# Design review of an antibody Fv against a plasmid stabilization protein

The site on this plasmid stabilization protein posed a mixed chemical problem. Its helices and strands presented aromatic side chains among both acidic and basic ones, so a binder had to cover nonpolar surface while accommodating charges of either sign. All structures and binding outcomes described here were computed, and none was tested by experiment.

Target sequence: MEKDRFNEKFVCLSQENLKAEILSIEKHIPLFKNDIKKIKDKNILLRILWVMFEIEDDYTKGAMKKSDLRGIRTYKFYIDTIYYRLAYYAVEDKKDISIVFLSIEKREDIYDKLKIYFSKKKTLLKEIKKYGL

Starting Fv: VH: EVQLVESGGGLVQPGGSLRLSCAASGFRRRIREIHWVRQAPGKGLEWVASIFTIISDTSYADSVKGRFTISADTSKNTAYLQMNSLRAEDTAVYYCARLRRIFDPYSDFPSAEYFDYWGQGTLVTVSS VL: DIQMTQSPSSLSASVGDRVTITCRASQSISSRLAWYQQKPGKAPKLLIYSASTLYSGVPSRFSGSRSGTDFTLTISSLQPEDFATYYCQQSYSDPFTFGQGTKVEIK

Predicted complex (target, then binder):
């Protein structure tokens, strides 16, 4: 009973309103927007919203990746039994923290998805700089 | 550097109105949840109202329902408490406070909540 | 509404004493409890959240514990700056409620 009380605040929000809130939180690349647009389930959208709040509060919660995708972090979470990863780029310059959301995927191959995306865009930094890094 | 500042308190007659403001400055991100908590002279803390700013979801203590209205202007990172039909028992120092909610990614509800930043308070006195 | 009952209402203690303040919830609140310190004329300051987690920057002489619906704030060695009123607060359900406070006097 108590465990669902906070989510009751969102029961009146439509799928479209949840997507709008998710896309207004922080900067994001077009891949992320397209990933969010494909999601039809309000419970999944709501969980993504909360994951994004946790990342805003502490960007270090996502595991940092090395080599080809240096600077990208992924945050692992579950919805029921389904495993998801949310990828984002975060940089701290002095006391200023910049976050750019990159992609969400329910498969282990999110890194391959990002490598393909950025190879088409030439470089990771060029795409991310368009959003103010 | 990081602070909440209340304003708008003062002396008002019973039945009168006041509007309190809570301005947030120095925060890296917009504040998602603001509460008002009051303290009558020599008494303890009493929760008054809250707003979850992203969806404009509001809640009120029974003692103020129908008389007080909480709102927020996210572009100014400011919350407001409109107080109407004031009574002597509304006399108190009014604090605004930021609520943090900590979510476990495997759970549908917060794992912790707390007020980490408080303003200095603004005194409201309701007397003839 | 969930009532939070603090005891004692006040206490006097000497510098260096171990001080214990208790807070009892009228129903189960899990560990959704915070402790605040308030000095005269000042806003409350957060000490502990989730019943036992020390907030950043709070001296380690402060600790919290839970046993069922009973919650305890302990100051292991009272310092002169610990003169204040202490409040517990539940966040398990709306409306959030506070204990009535415990005044700690240094003597």
């Amino acid at each position: 009973m108590e465990k669902d009380r906070f989510n009751e605040k969102f029961v009146c929000l439509s799928q479209e309103n949840l997507k709008a809130e998710i896309l207004s939180i922080e900067k994001h690349i077009p891949l992320f927007k397209n990933d969010i647009k494909k999601i039809k389930d309000k419970n999944i959208l709501l969980r993504i919203l909360w994951v994004m709040f946790e990342i805003e509060d502490d960007y270090t919660k996502g595991a940092m990746k090395k080599s080809d995708l240096r600077g990208i972090r992924t945050y692992k979470f579950y919805i029921d039994t389904i495993y998801y990863r949310l990828a984002y780029y975060a940089v701290e310059d002095k006391k200023d923290i910049s976050i750019v959301f990159l992609s969400i995927e329910k498969r282990e191959d999110i890194y391959d998805k990002l490598k393909i995306y950025f190879s088409k865009k030439k470089t990771l930094l060029k795409e991310i700089k368009k959003y103010g890094l | 550097e990081v602070q909440l500042v209340e304003s708008g308190g003062g002396l008002v007659q019973p039945g009168g109105s006041l509007r309190l403001s809570c301005a947030a400055s120095g925060f890296r991100r917009r504040i998602r949840e603001i509460h008002w908590v009051r303290q009558a002279p020599g008494k303890g803390l009493e929760w008054v109202a809250s707003i979850f700013t992203i969806i404009s979801d509001t809640s009120y203590a029974d003692s103020v329902k129908g008389r007080f209205t909480i709102s927020a202007d996210t572009s100014k990172n400011t919350a407001y408490l409109q107080m109407n039909s004031l009574r002597a028992e509304d006399t108190a120092v009014y604090y605004c406070a930021r609520l943090r909610r900590i979510f476990d990614p495997y759970s549908d509800f917060p794992s912790a909540e707390y007020f980490d930043y408080w303003g200095q308070g603004t005194l409201v006195t309701v007397s003839s | 509404d969930i009532q939070m009952t603090q005891s004692p209402s006040s206490l006097s203690a000497s510098v260096g004493d171990r001080v214990t303040i208790t807070c009892r919830a009228s129903q189960s609140i899990s560990s959704r409890l915070a402790w605040y310190q308030q000095k005269p004329g000042k806003a409350p300051k957060l000490l502990i959240y989730s019943a036992s987690t020390l907030y950043s920057g709070v001296p380690s002489r402060f600790s919290g514990s839970r046993s069922g619906t009973d919650f305890t704030l302990t100051i292991s060695s009272l310092q002169p700056e610990d003169f204040a009123t202490y409040y517990c607060q539940q966040s398990y359900s709306d409306p959030f409620t506070f204990g009535q406070g415990t005044k700690v006097e240094i003597k």

Residues are numbered sequentially along each chain, not by an antibody convention. In the starting model, heavy-chain Phe52, Ile54, Ile55 and Phe103 covered an aromatic patch formed by target Phe6, Phe10, Trp50 and Phe53. Heavy-chain Arg32 paired with target Glu56 and Asp57, and heavy-chain Arg100 also paired with Asp57. The light chain met the target's N-terminus.

Round 1. Upon heavy-chain F52D+F103V, the complex was predicted to form less readily, and the starting design remained the current lead. Phe52 in CDR-H2 had rested against target Phe10 and Trp50. Phe103 in CDR-H3 had contacted target Phe6, Trp50 and Glu54, with a hydrogen bond from its backbone to Glu54. The variant could not be placed reliably. Lost aromatic coverage or a new charge beside nonpolar surface may have been responsible.

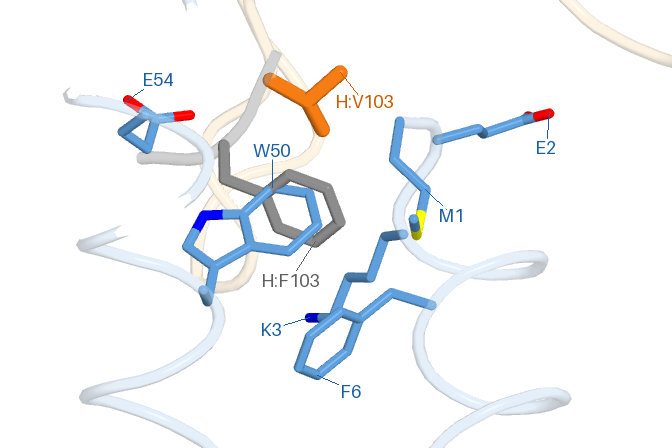
Heavy-chain F103V is shown with the old side chain gray, the new one orange and target residues, including Phe6, Trp50 and Glu54, blue. Only one of the repeated predictions is pictured each time, with dashes for its possible hydrogen bonds; some don't hold up in repeat predictions, and the text doesn't count them.

Round 2. Heavy-chain E33W+F109Q on the binder: predicted binding was down against the current lead, and both were dropped. Glu33 in CDR-H1 had made no consistent target contact, while Phe109 in CDR-H3 had lain against target Lys3. No dependable bound structure emerged. Crowding by tryptophan and loss of the ring against the lysine were both plausible causes.

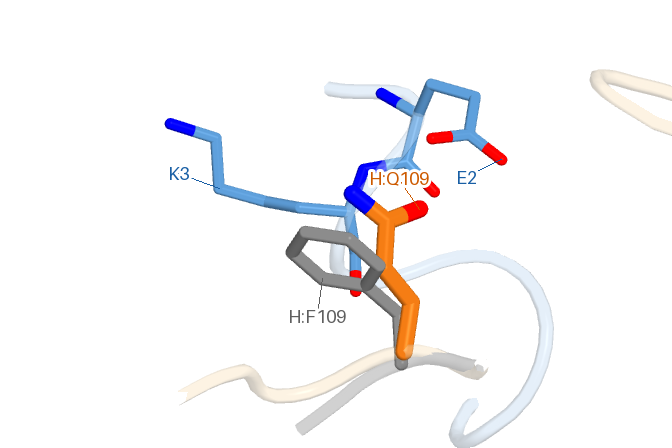
Heavy-chain F109Q is overlaid on the earlier complex beside target Glu2 and Lys3.

Round 3. Once heavy-chain F52D+S107R was in the sequence, predicted affinity was lower, and the pair was discarded. Phe52 had covered target Phe10 and Trp50, and Ser107 in CDR-H3 had only grazed target Arg47. The variant's placement was uncertain. A second loss involving Asp52 suggested that a carboxylate suited the aromatic patch poorly, although the new arginine might also have repelled Arg47.

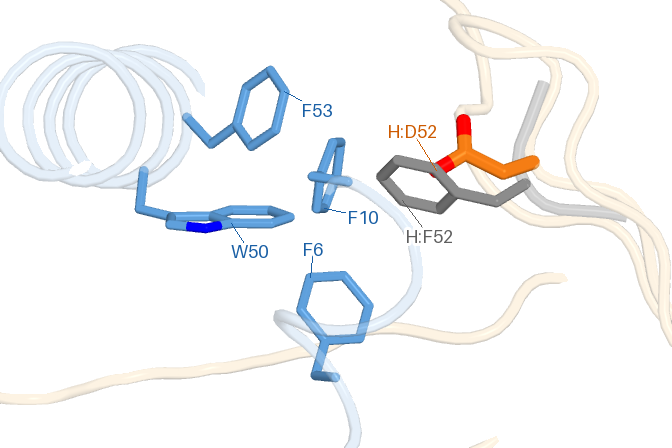
Heavy-chain F52D is overlaid on the earlier complex among target Phe6, Phe10, Trp50 and Phe53.

Round 4. Scoring light-chain S91T suggested better binding to the target, and this variant became the current lead. Neither serine nor threonine at this CDR-L3 position contacted the target consistently, but heavy-chain Pro105 gained packing against target Phe77. The added methyl group may have influenced CDR-H3 indirectly, since local contacts did not explain the gain.

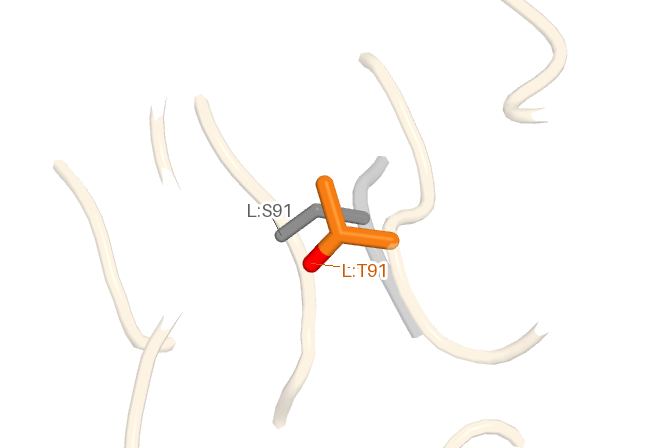
Light-chain S91T is shown with no target residue close enough to draw.

Round 5. Introduced into the binder, light-chain R32Y improved the predicted affinity and was carried forward. This CDR-L1 position exchanged a salt bridge with target Glu2 for packing against target Lys3. A tyrosine ring can lie along a lysine's methylene groups without the repulsion an arginine brings, which may have helped. Elsewhere, heavy-chain Asp108 gained a salt bridge with target Arg5 and moved away from the like charge of target Asp80, while light-chain Asp94 lost its bridge to target Lys9.

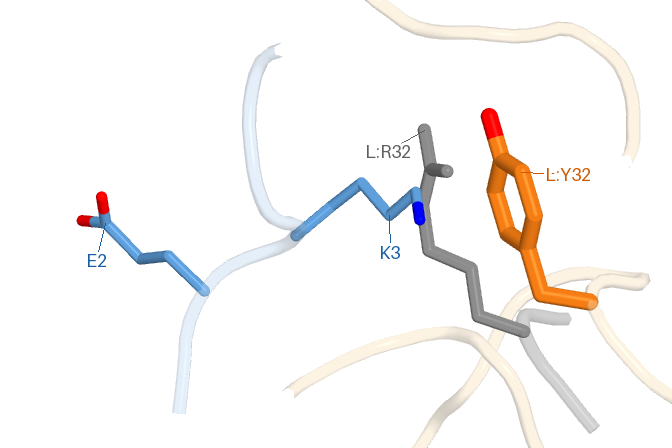
Light-chain R32Y is shown beside target Glu2 and Lys3.

Round 6. Upon heavy-chain R101I+F109Y, the complex was predicted to form far less readily, and the current lead stood. Arg101 in CDR-H3 had sat near the like charges of target Lys3 and Lys9, and Phe109 had contacted target Lys3, Asp4 and Arg5. Removing an apparent repulsion might have seemed helpful, but the variant had no reliable binding position. This round alone could not separate the replacements.

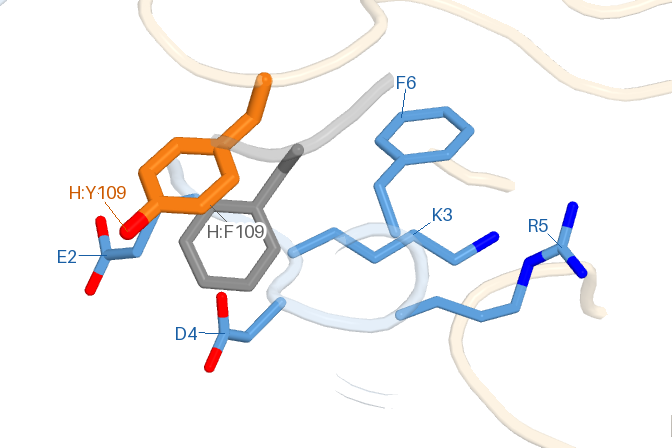
Heavy-chain F109Y is shown with target Glu2 through Phe6.

Round 7. Heavy-chain R32K+R101I on the binder: predicted binding was sharply down, and neither was kept. Arg32 in CDR-H1 had bridged target Glu56 and Asp57, lain against target Phe53 and hydrogen-bonded to its backbone. Lysine retains the charge but lacks the flat guanidinium group that can serve several partners. However, the variant's placement was unresolved, and Arg101 had again been removed, so Lys32 could not be singled out.

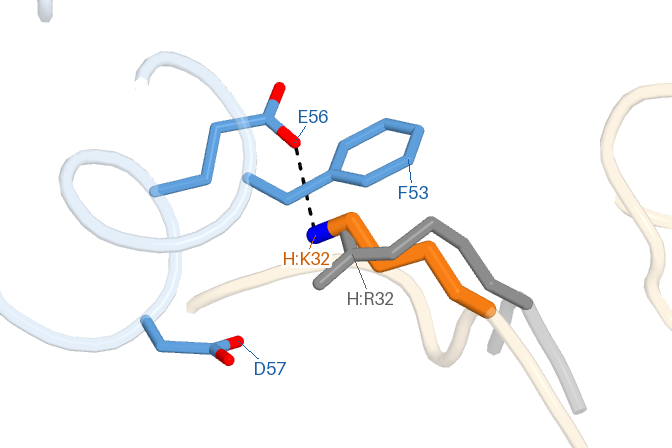
Heavy-chain R32K is shown with target Phe53, Glu56 and Asp57.

Round 8. Once heavy-chain F109Y alone was in the sequence, predicted affinity was about unchanged, and the current lead kept phenylalanine. Tyrosine preserved the packing against target Lys3, Asp4 and Arg5, so either ring appeared adequate. This pointed to R101I as the main liability in round 6.

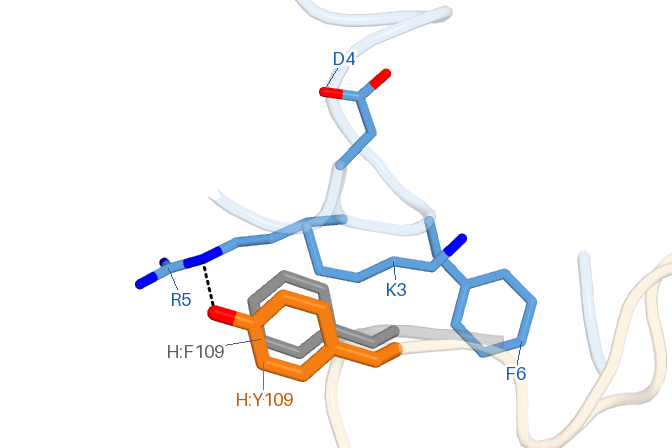
Heavy-chain F109Y is shown with target Lys3, Asp4, Arg5 and Phe6.

Round 9. Scoring heavy-chain R29G+S107A suggested better binding, and both entered the current lead. Arg29 in CDR-H1 had formed salt bridges with target Glu26 and Glu56 and a hydrogen bond to the backbone of target Ile97, whereas glycine only brushed Glu56. Neighboring heavy-chain Arg28 gained packing against target Glu56 and Ile99, perhaps using the freed space. Ala107 retained serine's hydrogen bond to target Arg47, which came from the backbone and needed no hydroxyl. Neither replacement was tested alone.

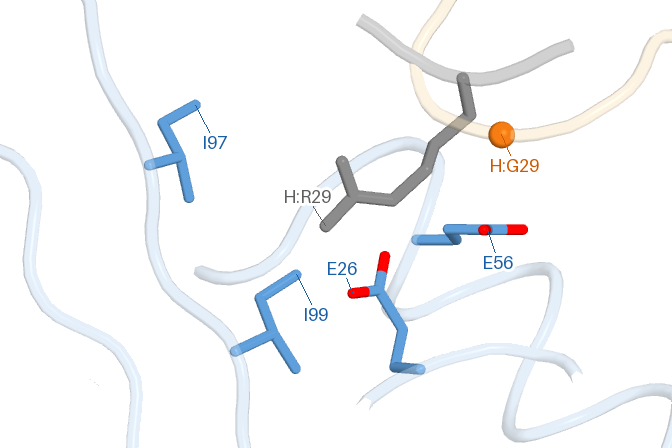
Heavy-chain R29G is shown with target Glu26, Glu56, Ile97 and Ile99.

Round 10. Introduced into the binder, heavy-chain I102L roughly conserved the predicted affinity and was not adopted. Isoleucine at this CDR-H3 position had made glancing contact with target Glu54 and Lys61, and leucine just reached Glu54. Such marginal involvement probably left little to distinguish the isomers.

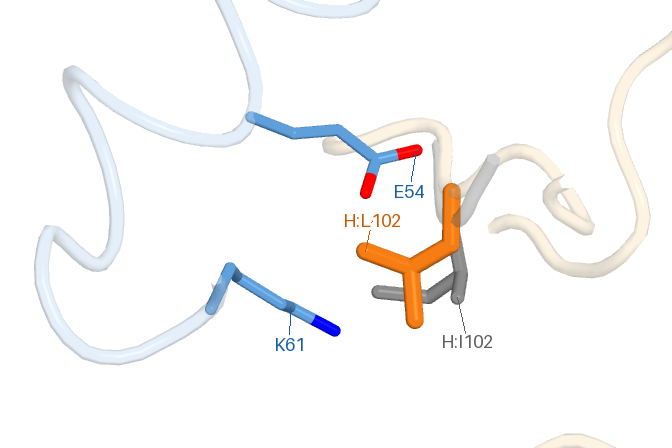
Heavy-chain I102L is shown near target Glu54 and Lys61.

Round 11. Upon heavy-chain F52N+P105E, the complex was predicted to form more readily, and both were retained. Phe52 by then only skimmed target Phe6, whereas Asn52 settled against target Phe10, as did heavy-chain Ile54. A ring at position 52 was therefore dispensable in this background, and a neutral amide may have been easier to bury than aspartate. In CDR-H3, Glu105 kept proline's packing against target Phe77 and its backbone hydrogen bonds with target Arg47 and Tyr78. The gain could not be assigned to either replacement.

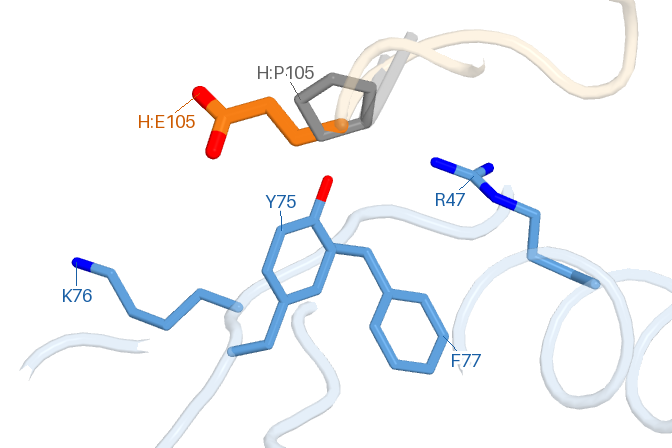
Heavy-chain P105E is shown with target Arg47, Tyr75, Lys76 and Phe77.

Round 12. Heavy-chain R100H+E113I on the binder: predicted binding was far below that of the current lead, which stood. Both CDR-H3 positions lost salt bridges, Arg100 with target Asp57 and Glu113 with target Lys3. The shorter, mostly neutral histidine scarcely reached Asp57, and isoleucine made no lasting contact. Light-chain Tyr32 also lost its packing against Lys3. Lost charge pairing was the likely cause, though each position's share was unknown.

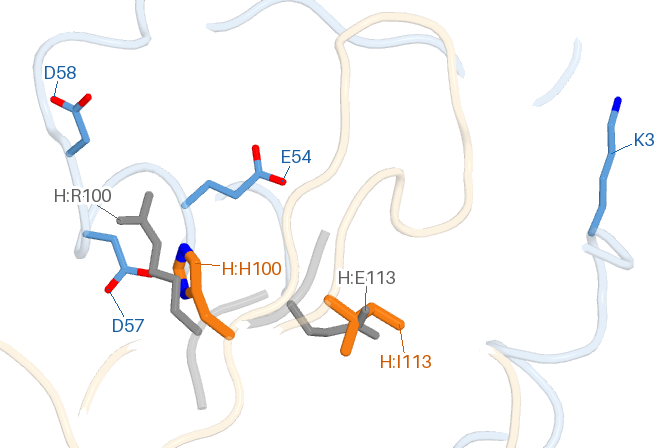
Heavy-chain R100H+E113I is shown with target Lys3, Glu54, Asp57 and Asp58.

Round 13. Once heavy-chain R101N was in the sequence, predicted affinity was much lower, and the replacement was dropped. Arg101 had leaned against target Phe6 despite the nearby charge of target Lys9, and the variant yielded no trustworthy placement. Together with the isoleucine variants, this suggested that arginine's reach or its support of the loop outweighed any repulsion.

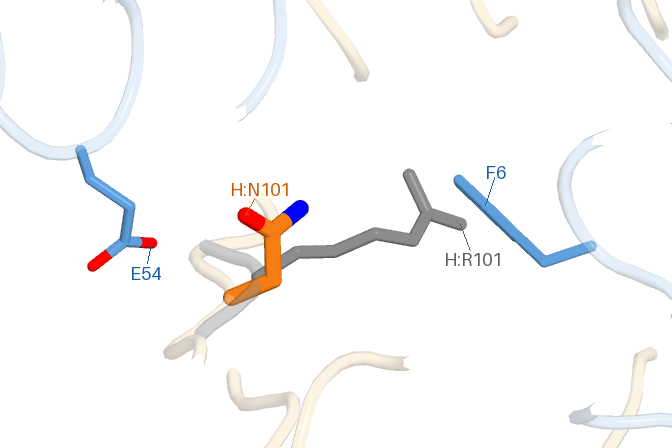
Heavy-chain R101N is overlaid on the earlier complex near target Phe6 and Glu54.

Round 14. Scoring heavy-chain R30N+R32I suggested far poorer binding, and the current lead was kept. In CDR-H1, Arg30 had paired with target Glu21, while Arg32 had paired with target Glu56 and Asp57 and covered target Phe53. Neither new residue held a target contact, and the Fv bound in a different arrangement in the model. The arginines may have helped orient it over the acidic residues.

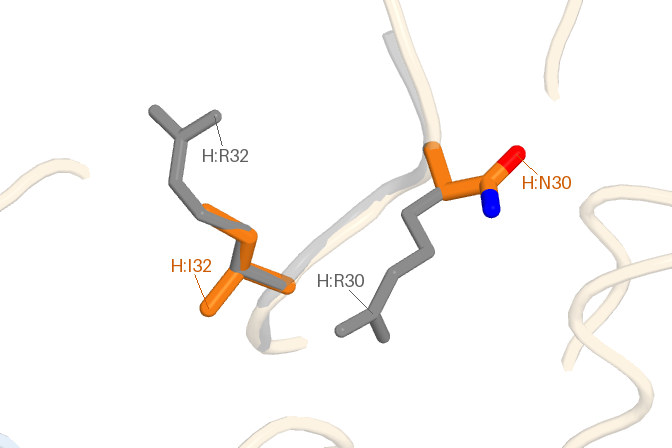
Heavy-chain R30N+R32I is shown with the two binders superimposed and no target residue close enough to draw.

The best design came from round 11 and carried heavy-chain R29G+F52N+P105E+S107A and light-chain R32Y+S91T. It was predicted to bind far better than the start, with a confidently modelled interface.

Final Fv: VH: EVQLVESGGGLVQPGGSLRLSCAASGFRGRIREIHWVRQAPGKGLEWVASINTIISDTSYADSVKGRFTISADTSKNTAYLQMNSLRAEDTAVYYCARLRRIFDEYADFPSAEYFDYWGQGTLVTVSS VL: DIQMTQSPSSLSASVGDRVTITCRASQSISSYLAWYQQKPGKAPKLLIYSASTLYSGVPSRFSGSRSGTDFTLTISSLQPEDFATYYCQQTYSDPFTFGQGTKVEIK

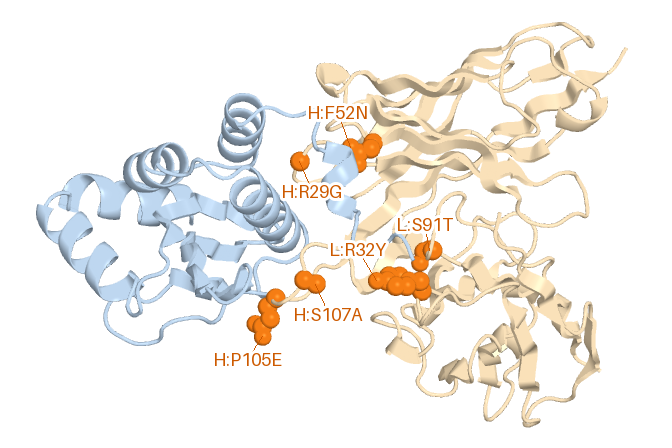
The final complex is shown with the target pale blue, the binder pale orange and the side chains that differ from the start as orange spheres.

The predictions favored arginines at heavy-chain 30, 32 and 100 facing target Glu21, Glu56 and Asp57, and an acid at heavy-chain 113 facing target Lys3, although these were probed only in paired replacements. The clearest single requirement was heavy-chain Arg101 beside target Phe6. Around target Lys3, the models preferred tyrosine at light-chain 32 and accepted phenylalanine or tyrosine at heavy-chain 109. Threonine was also preferred to serine at light-chain 91.

Nonpolar heavy-chain Ile54, Ile55 and Phe103 covered the aromatic patch, while the CDR-H3 backbone engaged target Arg47 and Tyr78 and accommodated Glu105 and Ala107. The predictions argued against shortening heavy-chain Arg101 and, less directly, against aspartate at heavy-chain 52 or removing the rings at heavy-chain 103 and 109. They did not favor preserving every salt bridge, since the arginines at heavy-chain 29 and light-chain 32 were both replaced in improved designs.